A phenylalanine in a loop, next to a methionine, was the most distinctive residue of this site on the polyhydroxyalkanoic acid system protein from Aeoliella. The starting minibinder, 82 residues long, laid two helices against the site. Structures and binding effects alike were computed, and nothing was tested at the bench.

Target sequence: MPQFNVSVPHYTTKEEASTKIRYLLEGISAKYSDKIKNLEQTFDGDRMQFSFKTLGMNVTGEGLVDDEYVTVKGNIPIAAMMFKGQIESTIKDSLVRLLKPPKA

Starting binder: SEEEDAIEDEYDAKVEAVDDEMIHKFFAVMEQVQEIAEKYGISYEEAAERLQGVADALNREFDRLLKALKEEYEEALEEARQ

Predicted starting complex, target first:
């Protein structure tokens, strides 16, 4: 059972959305590199699996990209559970900004 | 419009800054949980319980800030569209 689960529409192709998500996670890992260690990503078609370690605790999850939506889900380490709602909000905000539709 | 695009860009930047500050504070609290658990030989669950009040206050503070930013953004868009 995932402890966080966020879905956002992407307005592009599955391939482009997948590429954007890969670079987003790499960027987050780099930005918080003093806290986020051992980032690994594995791609299998429309599904990406990821893992990293933070403060000695393991985080695992997956991204799923279909024709319309990007879904990201995974576990929340016990020390971070008290911030679950804000973690989900932050993930959603980041995805929304990343996946904005083209301006008319 | 260019005005609406600028309003949206400003909002996105402000939210990103709040999210960044929030993430740093969350890491600081999680580090306290870890330090307390290690120092006193208790579980992370027990250590987190000791910090629940701090976490609740932070969650409320950031909820309030993000909501205020969203309301400001929506008002600015409405004015620009008139």
């Amino acid at each position: 059972m995932p402890q966080f689960n966020v879905s956002v529409p992407h307005y592009t192709t599955k391939e482009e959305a997948s590429t954007k998500i890969r670079y987003l996670l790499e960027g987050i890992s780099a930005k918080y590199s003093d806290k986020i260690k051992n980032l690994e990503q594995t791609f299998d078609g429309d599904r990406m699996q990821f893992s990293f370690k933070t403060l000695g605790m393991n985080v695992t999850g997956e991204g799923l990209v279909d024709d319309e939506y990007v879904t990201v889900k995974g576990n929340i380490p016990i020390a971070a559970m008290m911030f679950k709602g804000q973690i989900e909000s932050t993930i959603k905000d980041s995805l929304v900004r990343l996946l904005k539709p083209p301006k008319a | 419009s260019e005005e609406e695009d600028a309003i949206e860009d400003e909002y996105d930047a402000k939210v990103e800054a709040v999210d960044d500050e929030m993430i740093h504070k969350f890491f600081a609290v999680m580090e306290q949980v870890q330090e307390i658990a290690e120092k006193y030989g208790i579980s992370y669950e027990e250590a987190a319980e000791r910090l629940q009040g701090v976490a609740d206050a932070l969650n409320r503070e950031f909820d309030r800030l993000l909501k205020a930013l969203k309301e400001e953004y929506e008002e600015a868009l409405e004015e620009a569209r008139q």

Every change below was made in the binder, and every residue named as a contact belongs to the target.

## Step 1: M22G, Q52R

In the first helix, M22 packed against target Q86; in the second, Q52 grazed M82. The variant came out ahead in the prediction and became the current lead. G22 hydrogen-bonded to Q86 through its backbone, while R52 remained peripheral. Removing the methionine may have allowed a closer approach, although neither change was tested alone.

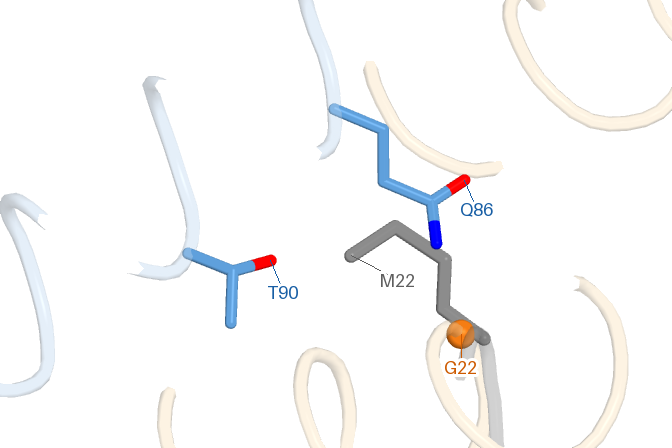
M22G near target Q86 and T90, with the old side chain gray, the new one orange and target residues blue. Dashes in these pictures mark polar contacts in a single prediction; the discussion ignores those that don't recur across predictions.

## Step 2: G22P, F62T

G22 supplied that backbone bond, and F62 rested on Q86 and S89. Computed binding fell steeply, with no reliable placement of the binder. Proline lacks a backbone NH and probably distorted the helix, though losing the aromatic ring may have contributed.

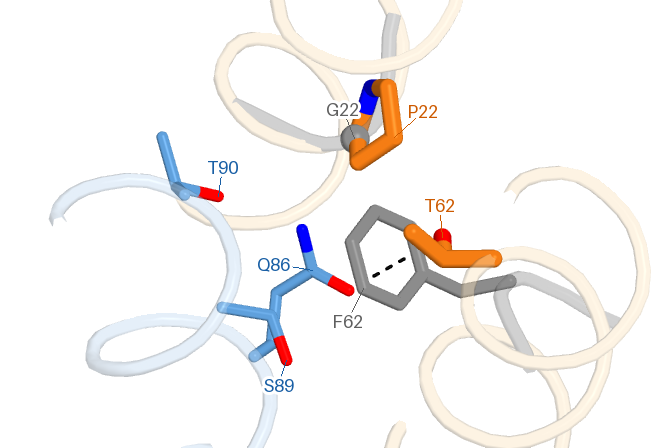
G22P and F62T near target Q86, S89 and T90.

## Step 3: D20N, K25N, Q34V, I42V

D20 formed a salt bridge with target K31, Q34 brushed L55, and K25 and I42 had no stable partners. Computed binding went up, and all four changes entered the current lead. N20 replaced the bridge with a hydrogen bond, but the contacts did not explain the gain.

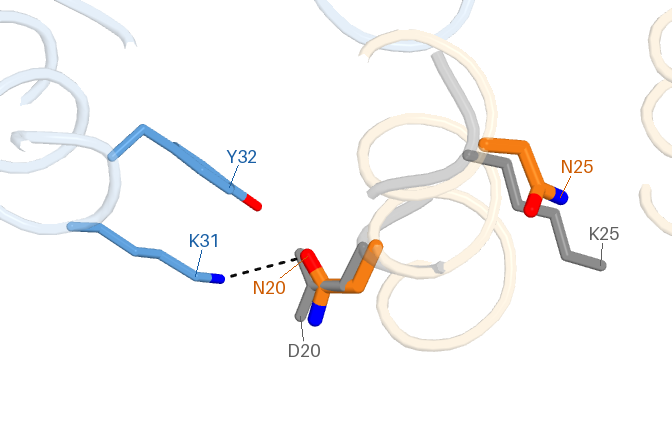
D20N and K25N, with target K31 and Y32.

## Step 4: I23L, F62Y

I23 lay against Y32 and T90, and F62 against Q86 and S89. The prediction hardly moved, and the current lead stayed. Both replacements kept those partners, as might be expected of similar side chains.

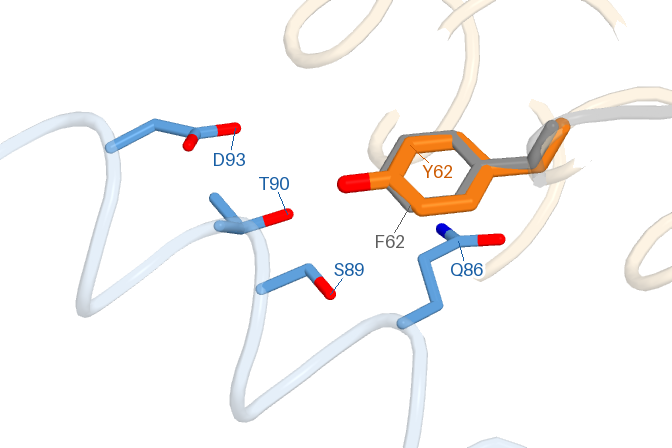
F62Y beside target Q86, S89, T90 and D93.

## Step 5: E8R, I23D, E31K, A55E

Binder E8 and E31 paired with target K100 and K35, I23 touched Y32 and T90, and A55 sat against M82 and F83. By the model, this variant was far less likely to bind, and its position was uncertain. Positive charges facing lysines and acids at nonpolar contacts were both plausible causes.

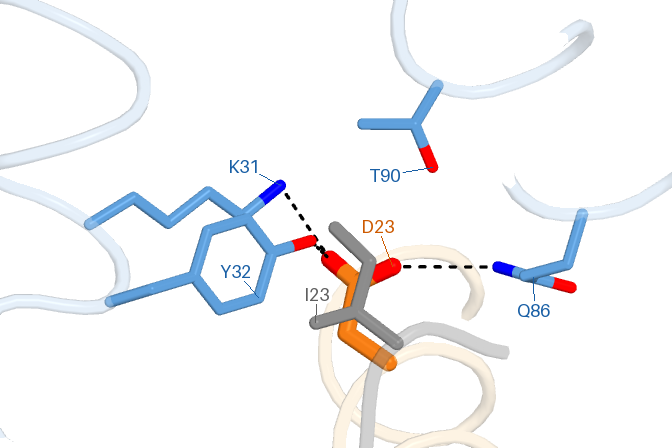
I23D among target K31, Y32, Q86 and T90.

## Step 6: D12E, F26V, A48W, N59F

D12 met R97 and K100, F26 met A80 and F83, and A48 met A79 and M82. N59 touched F83 and hydrogen-bonded to the M82 backbone. The design came out far behind in the prediction. E12 kept its salt bridge, but V26 lost A80, W48 lost A79, and F59 left the loop for Q86. The two new rings may have crowded the loop.

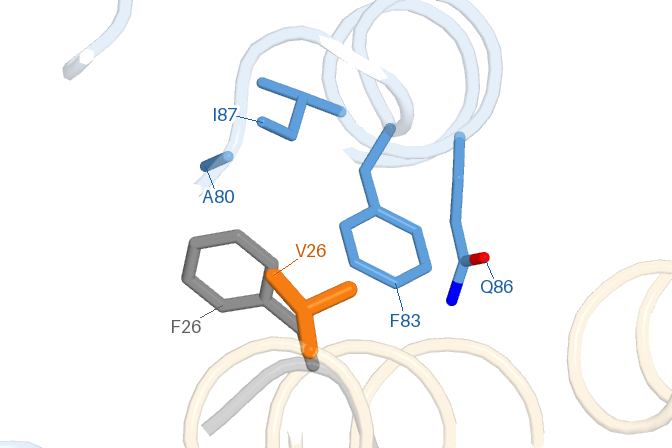
F26V with target A80, F83, Q86 and I87.

## Step 7: E2P, F62Y

E2 had no lasting target contact, whereas F62 leaned on Q86 and S89. Computed binding stayed about level, so neither change was kept. Y62 added hydrogen bonds to S89 and T90, which perhaps only replaced bonds to water.

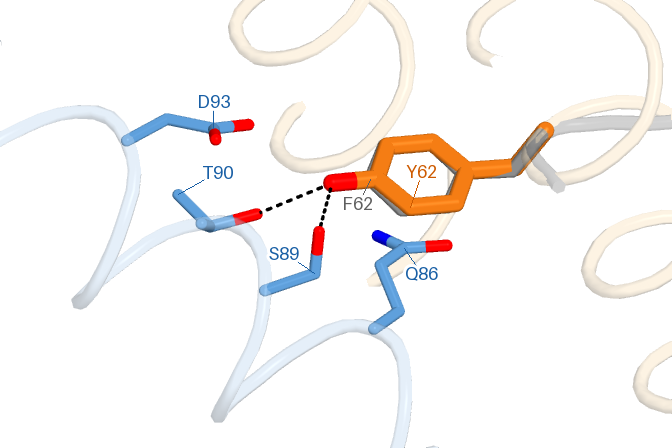
F62Y and target Q86, S89, T90 and D93.

## Step 8: A48W, N59W

Both second-helix residues touched M82, A48 by packing and N59 through its hydrogen bond. Computed binding dropped sharply. W48 spread over A79, A80, M82 and F83, while W59 turned to G85 and Q86 without the bond. The extra contact apparently could not compensate for a poorer fit.

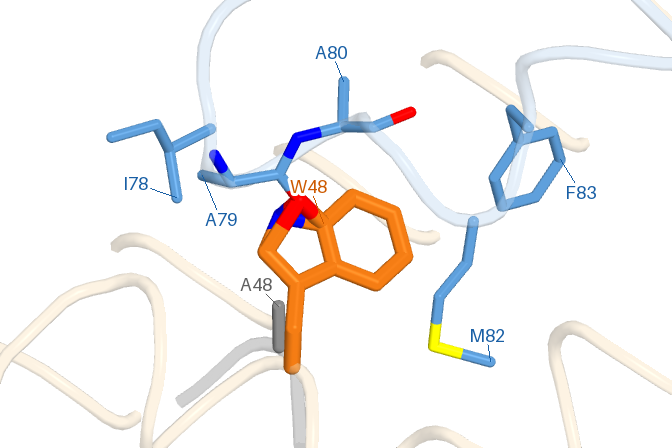
A48W against target I78, A79, A80, M82 and F83.

## Step 9: F26L, R52V

F26 covered A80 and F83, and R52 only skimmed M82. The variant tied with the current lead in the prediction and was set aside. L26 held both partners and reached I87, suggesting that an aromatic ring was unnecessary there. V52 remained marginal.

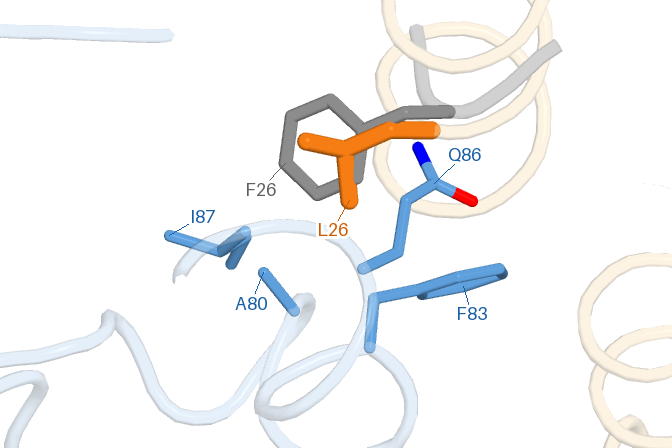
F26L beside target A80, F83, Q86 and I87.

## Step 10: F27M, A55L

F27 packed against Y32 and K35, and A55 against M82 and F83. The model made this design much less likely to bind. Both replacements kept their partners, but binder M30 lost F83 and A48 lost M82. The leucine may have wedged the loop away, although F27M could also have been responsible.

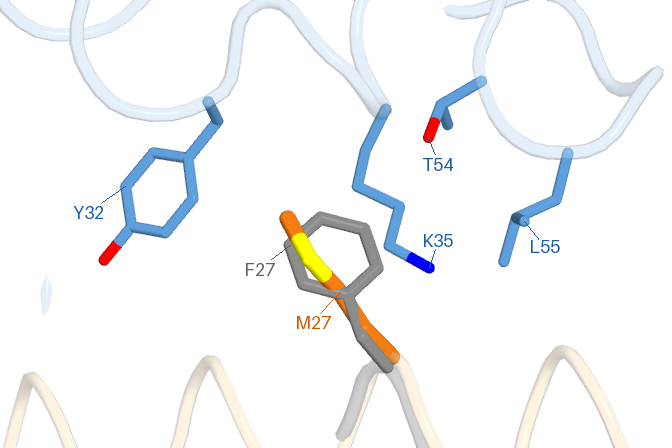
F27M near target Y32, K35, T54 and L55.

## Step 11: N20D, F62Y

N20 hydrogen-bonded to target K31, and F62 contacted Q86 and S89. Computed binding was essentially unchanged, leaving the current lead in place. D20 restored the salt bridge and Y62 again bonded to S89 and T90, so charge at position 20 seemed to matter little.

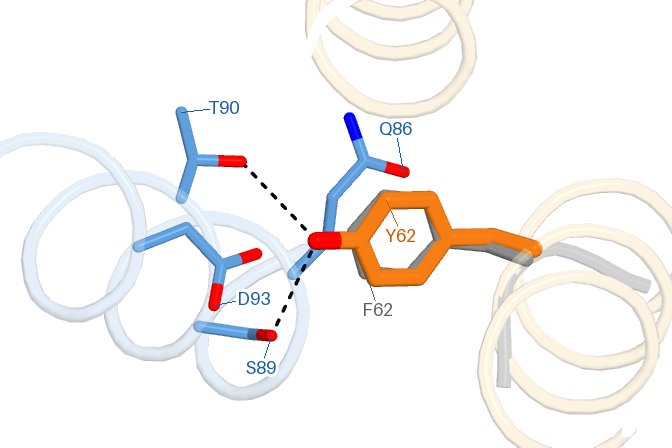
F62Y alongside target Q86, S89, T90 and D93.

## Step 12: D5E, D19H, G22L, V34Q

D5 touched K103, D19 bridged to R97 while near the like-charged D93, G22 bonded to Q86, and V34 grazed L55. The variant fell well behind in the prediction. H19 bonded to T90 and D93 but gave up the bridge, and E5 and L22 lost their backbone bonds. Binder F62 also lost its partners, perhaps because the leucine held the target helix away.

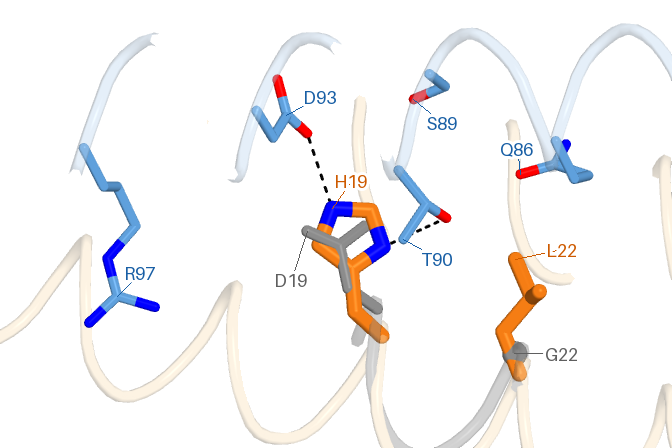
D19H and G22L facing target Q86, S89, T90, D93 and R97.

## Step 13: N20E, E31Q, R52F, N59Y

N20 bonded to target K31, binder E31 met K35 and L55, R52 brushed M82, and N59 held the loop at M82 and F83. Computed binding went down. E20 gained a salt bridge and F52 packed on M82, but Q31 lost its bridge and Y59 shifted to G85 and Q86. Those losses probably outweighed the gains.

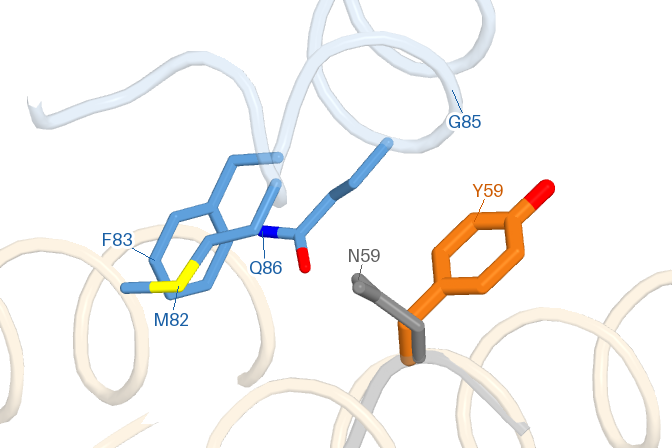
N59Y with target M82, F83, G85 and Q86.

## Step 14: A55I, N59F

A55 and N59, a helical turn apart, both contacted M82 and F83. By the model, binding became far less likely. I55 retained these partners, but F59 moved to G85 and Q86, and binder A48 lost M82. This face appeared to have little room for added bulk.

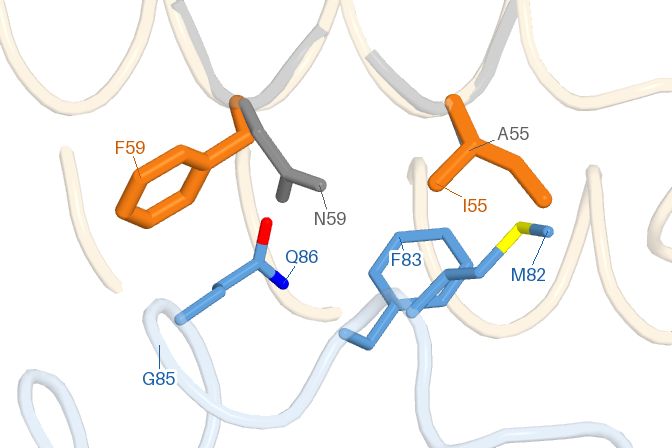
A55I and N59F near target M82, F83, G85 and Q86.

## Step 15: E8Y, D12E, F26P, F62L

E8 and D12 formed salt bridges with K100, F26 lay on A80 and F83, and F62 on Q86 and S89. Computed binding plunged, and no dependable complex emerged. A proline within the first helix was the likeliest cause, though it was not isolated.

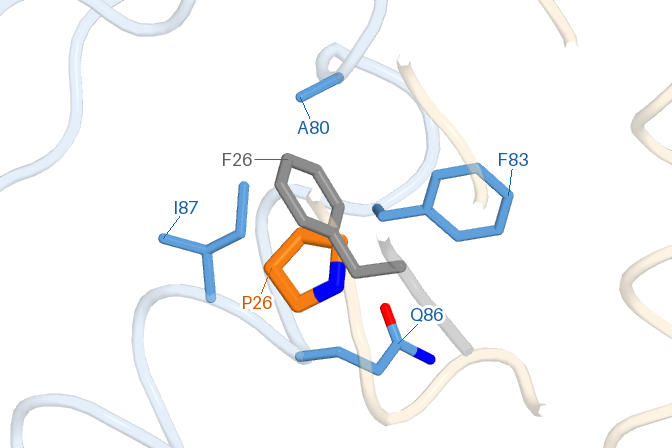
F26P with target A80, F83, Q86 and I87.

## Step 16: Y44I, A48Y

Y44 rested on target M57, and A48 on A79 and M82. The pair came out behind in the prediction. I44 exchanged M57 for A79, while Y48 touched only M82. Either the lost strand contact or another large ring at position 48 could have accounted for this.

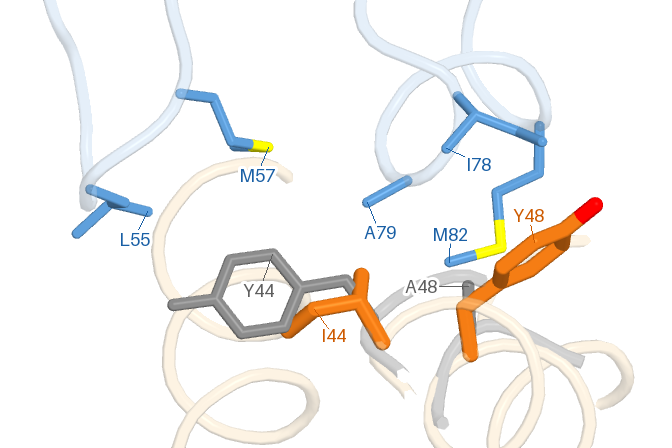
Y44I and A48Y among target L55, M57, I78, A79 and M82.

## Step 17: M30W, E31D

M30 nestled among M57, A79, A80 and F83, while binder E31 bridged to K35 and touched L55. Computed binding went down a long way. W30 bonded to the L55 backbone but lost F83, and D31 kept only the bridge. The rigid indole may have been too large for this spot.

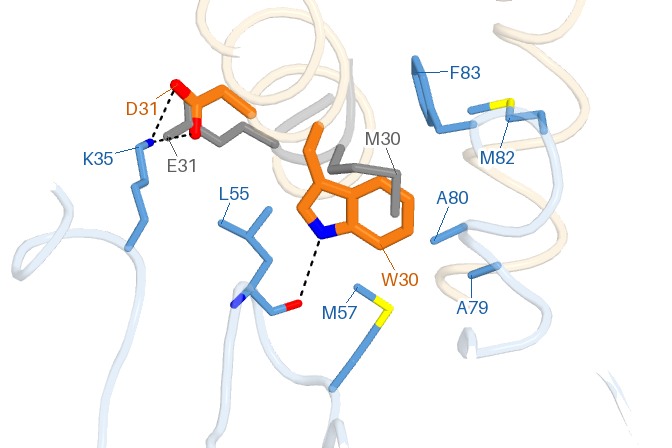
M30W and E31D with target K35, L55, M57, A79, A80, M82 and F83.

## Step 18: I23A, F26V, M30A, N59I

I23 touched Y32 and T90, F26 and M30 shared A80 and F83, and N59 bonded to M82. The design came out roughly even in the prediction and was not adopted. A23 kept Y32, A30 touched L55, A79 and A80, and V26 and I59 touched F83. The hydrogen bond at position 59 thus seemed dispensable in this combination, pointing to ring bulk as the earlier problem.

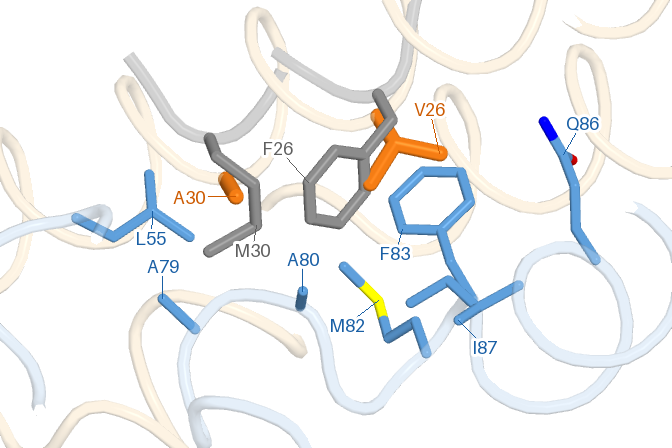
F26V and M30A with target L55, A79, A80, M82, F83, Q86 and I87.

## Step 19: G22S, F26I, E31H, L66R

G22 bonded to Q86, F26 covered A80 and F83, binder E31 paired with K35, and L66 skimmed S89 and D93. By the model, the variant was about as likely to bind as the current lead, which stood. S22 and H31 lost those polar links and I26 kept only F83. R66 bonded to Q86 and bridged to D93, possibly offsetting the losses.

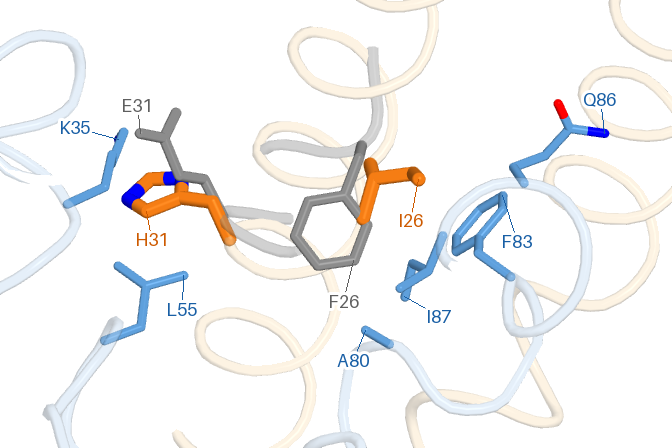
F26I and E31H with target K35, L55, A80, F83, Q86 and I87.

## What the predictions favored

The best design came from step 3 and carried D20N, M22G, K25N, Q34V, I42V and Q52R. Its interface was modelled with confidence, and its computed binding was far above that of the start.

Final binder: SEEEDAIEDEYDAKVEAVDNEGIHNFFAVMEQVVEIAEKYGVSYEEAAERLRGVADALNREFDRLLKALKEEYEEALEEARQ

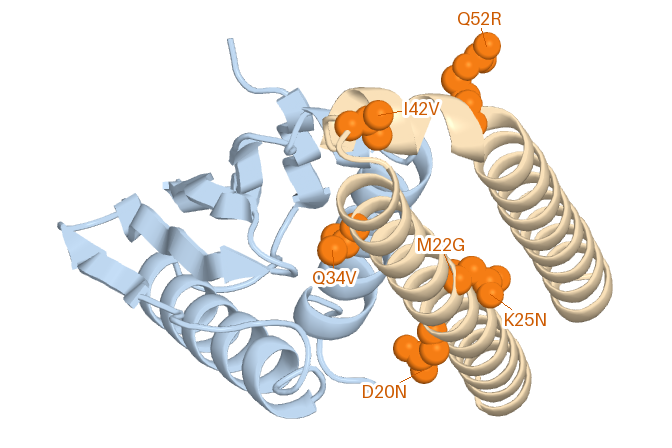
The final complex, with the target pale blue, the binder pale orange and side chains differing from the start as orange spheres.

The predictions favored a close, largely nonpolar fit around target A79, A80, M82 and F83. On the binder, this meant a hydrophobic residue at 26, methionine or alanine at 30, alanine at 48 and 55, and asparagine or isoleucine at 59. Opposite Q86, they favored glycine or serine at 22 and accepted phenylalanine or tyrosine at 62.

Around this core, the best design placed binder I23 and F27 against target Y32, and Y44 against M57. Binder acids at 8, 9, 12, 19 and 31 paired with target K100, K103, R97 and K35, although extra polar bonds elsewhere brought no evident gain.

Because the changes came in groups, individual effects remained inferences. The features to avoid, by the model, were proline in the middle of the first helix, larger residues at 55, aromatic rings at 48 or 59, and, on thinner evidence, tryptophan at 30, acids at nonpolar contacts and positive charges facing the target's lysines.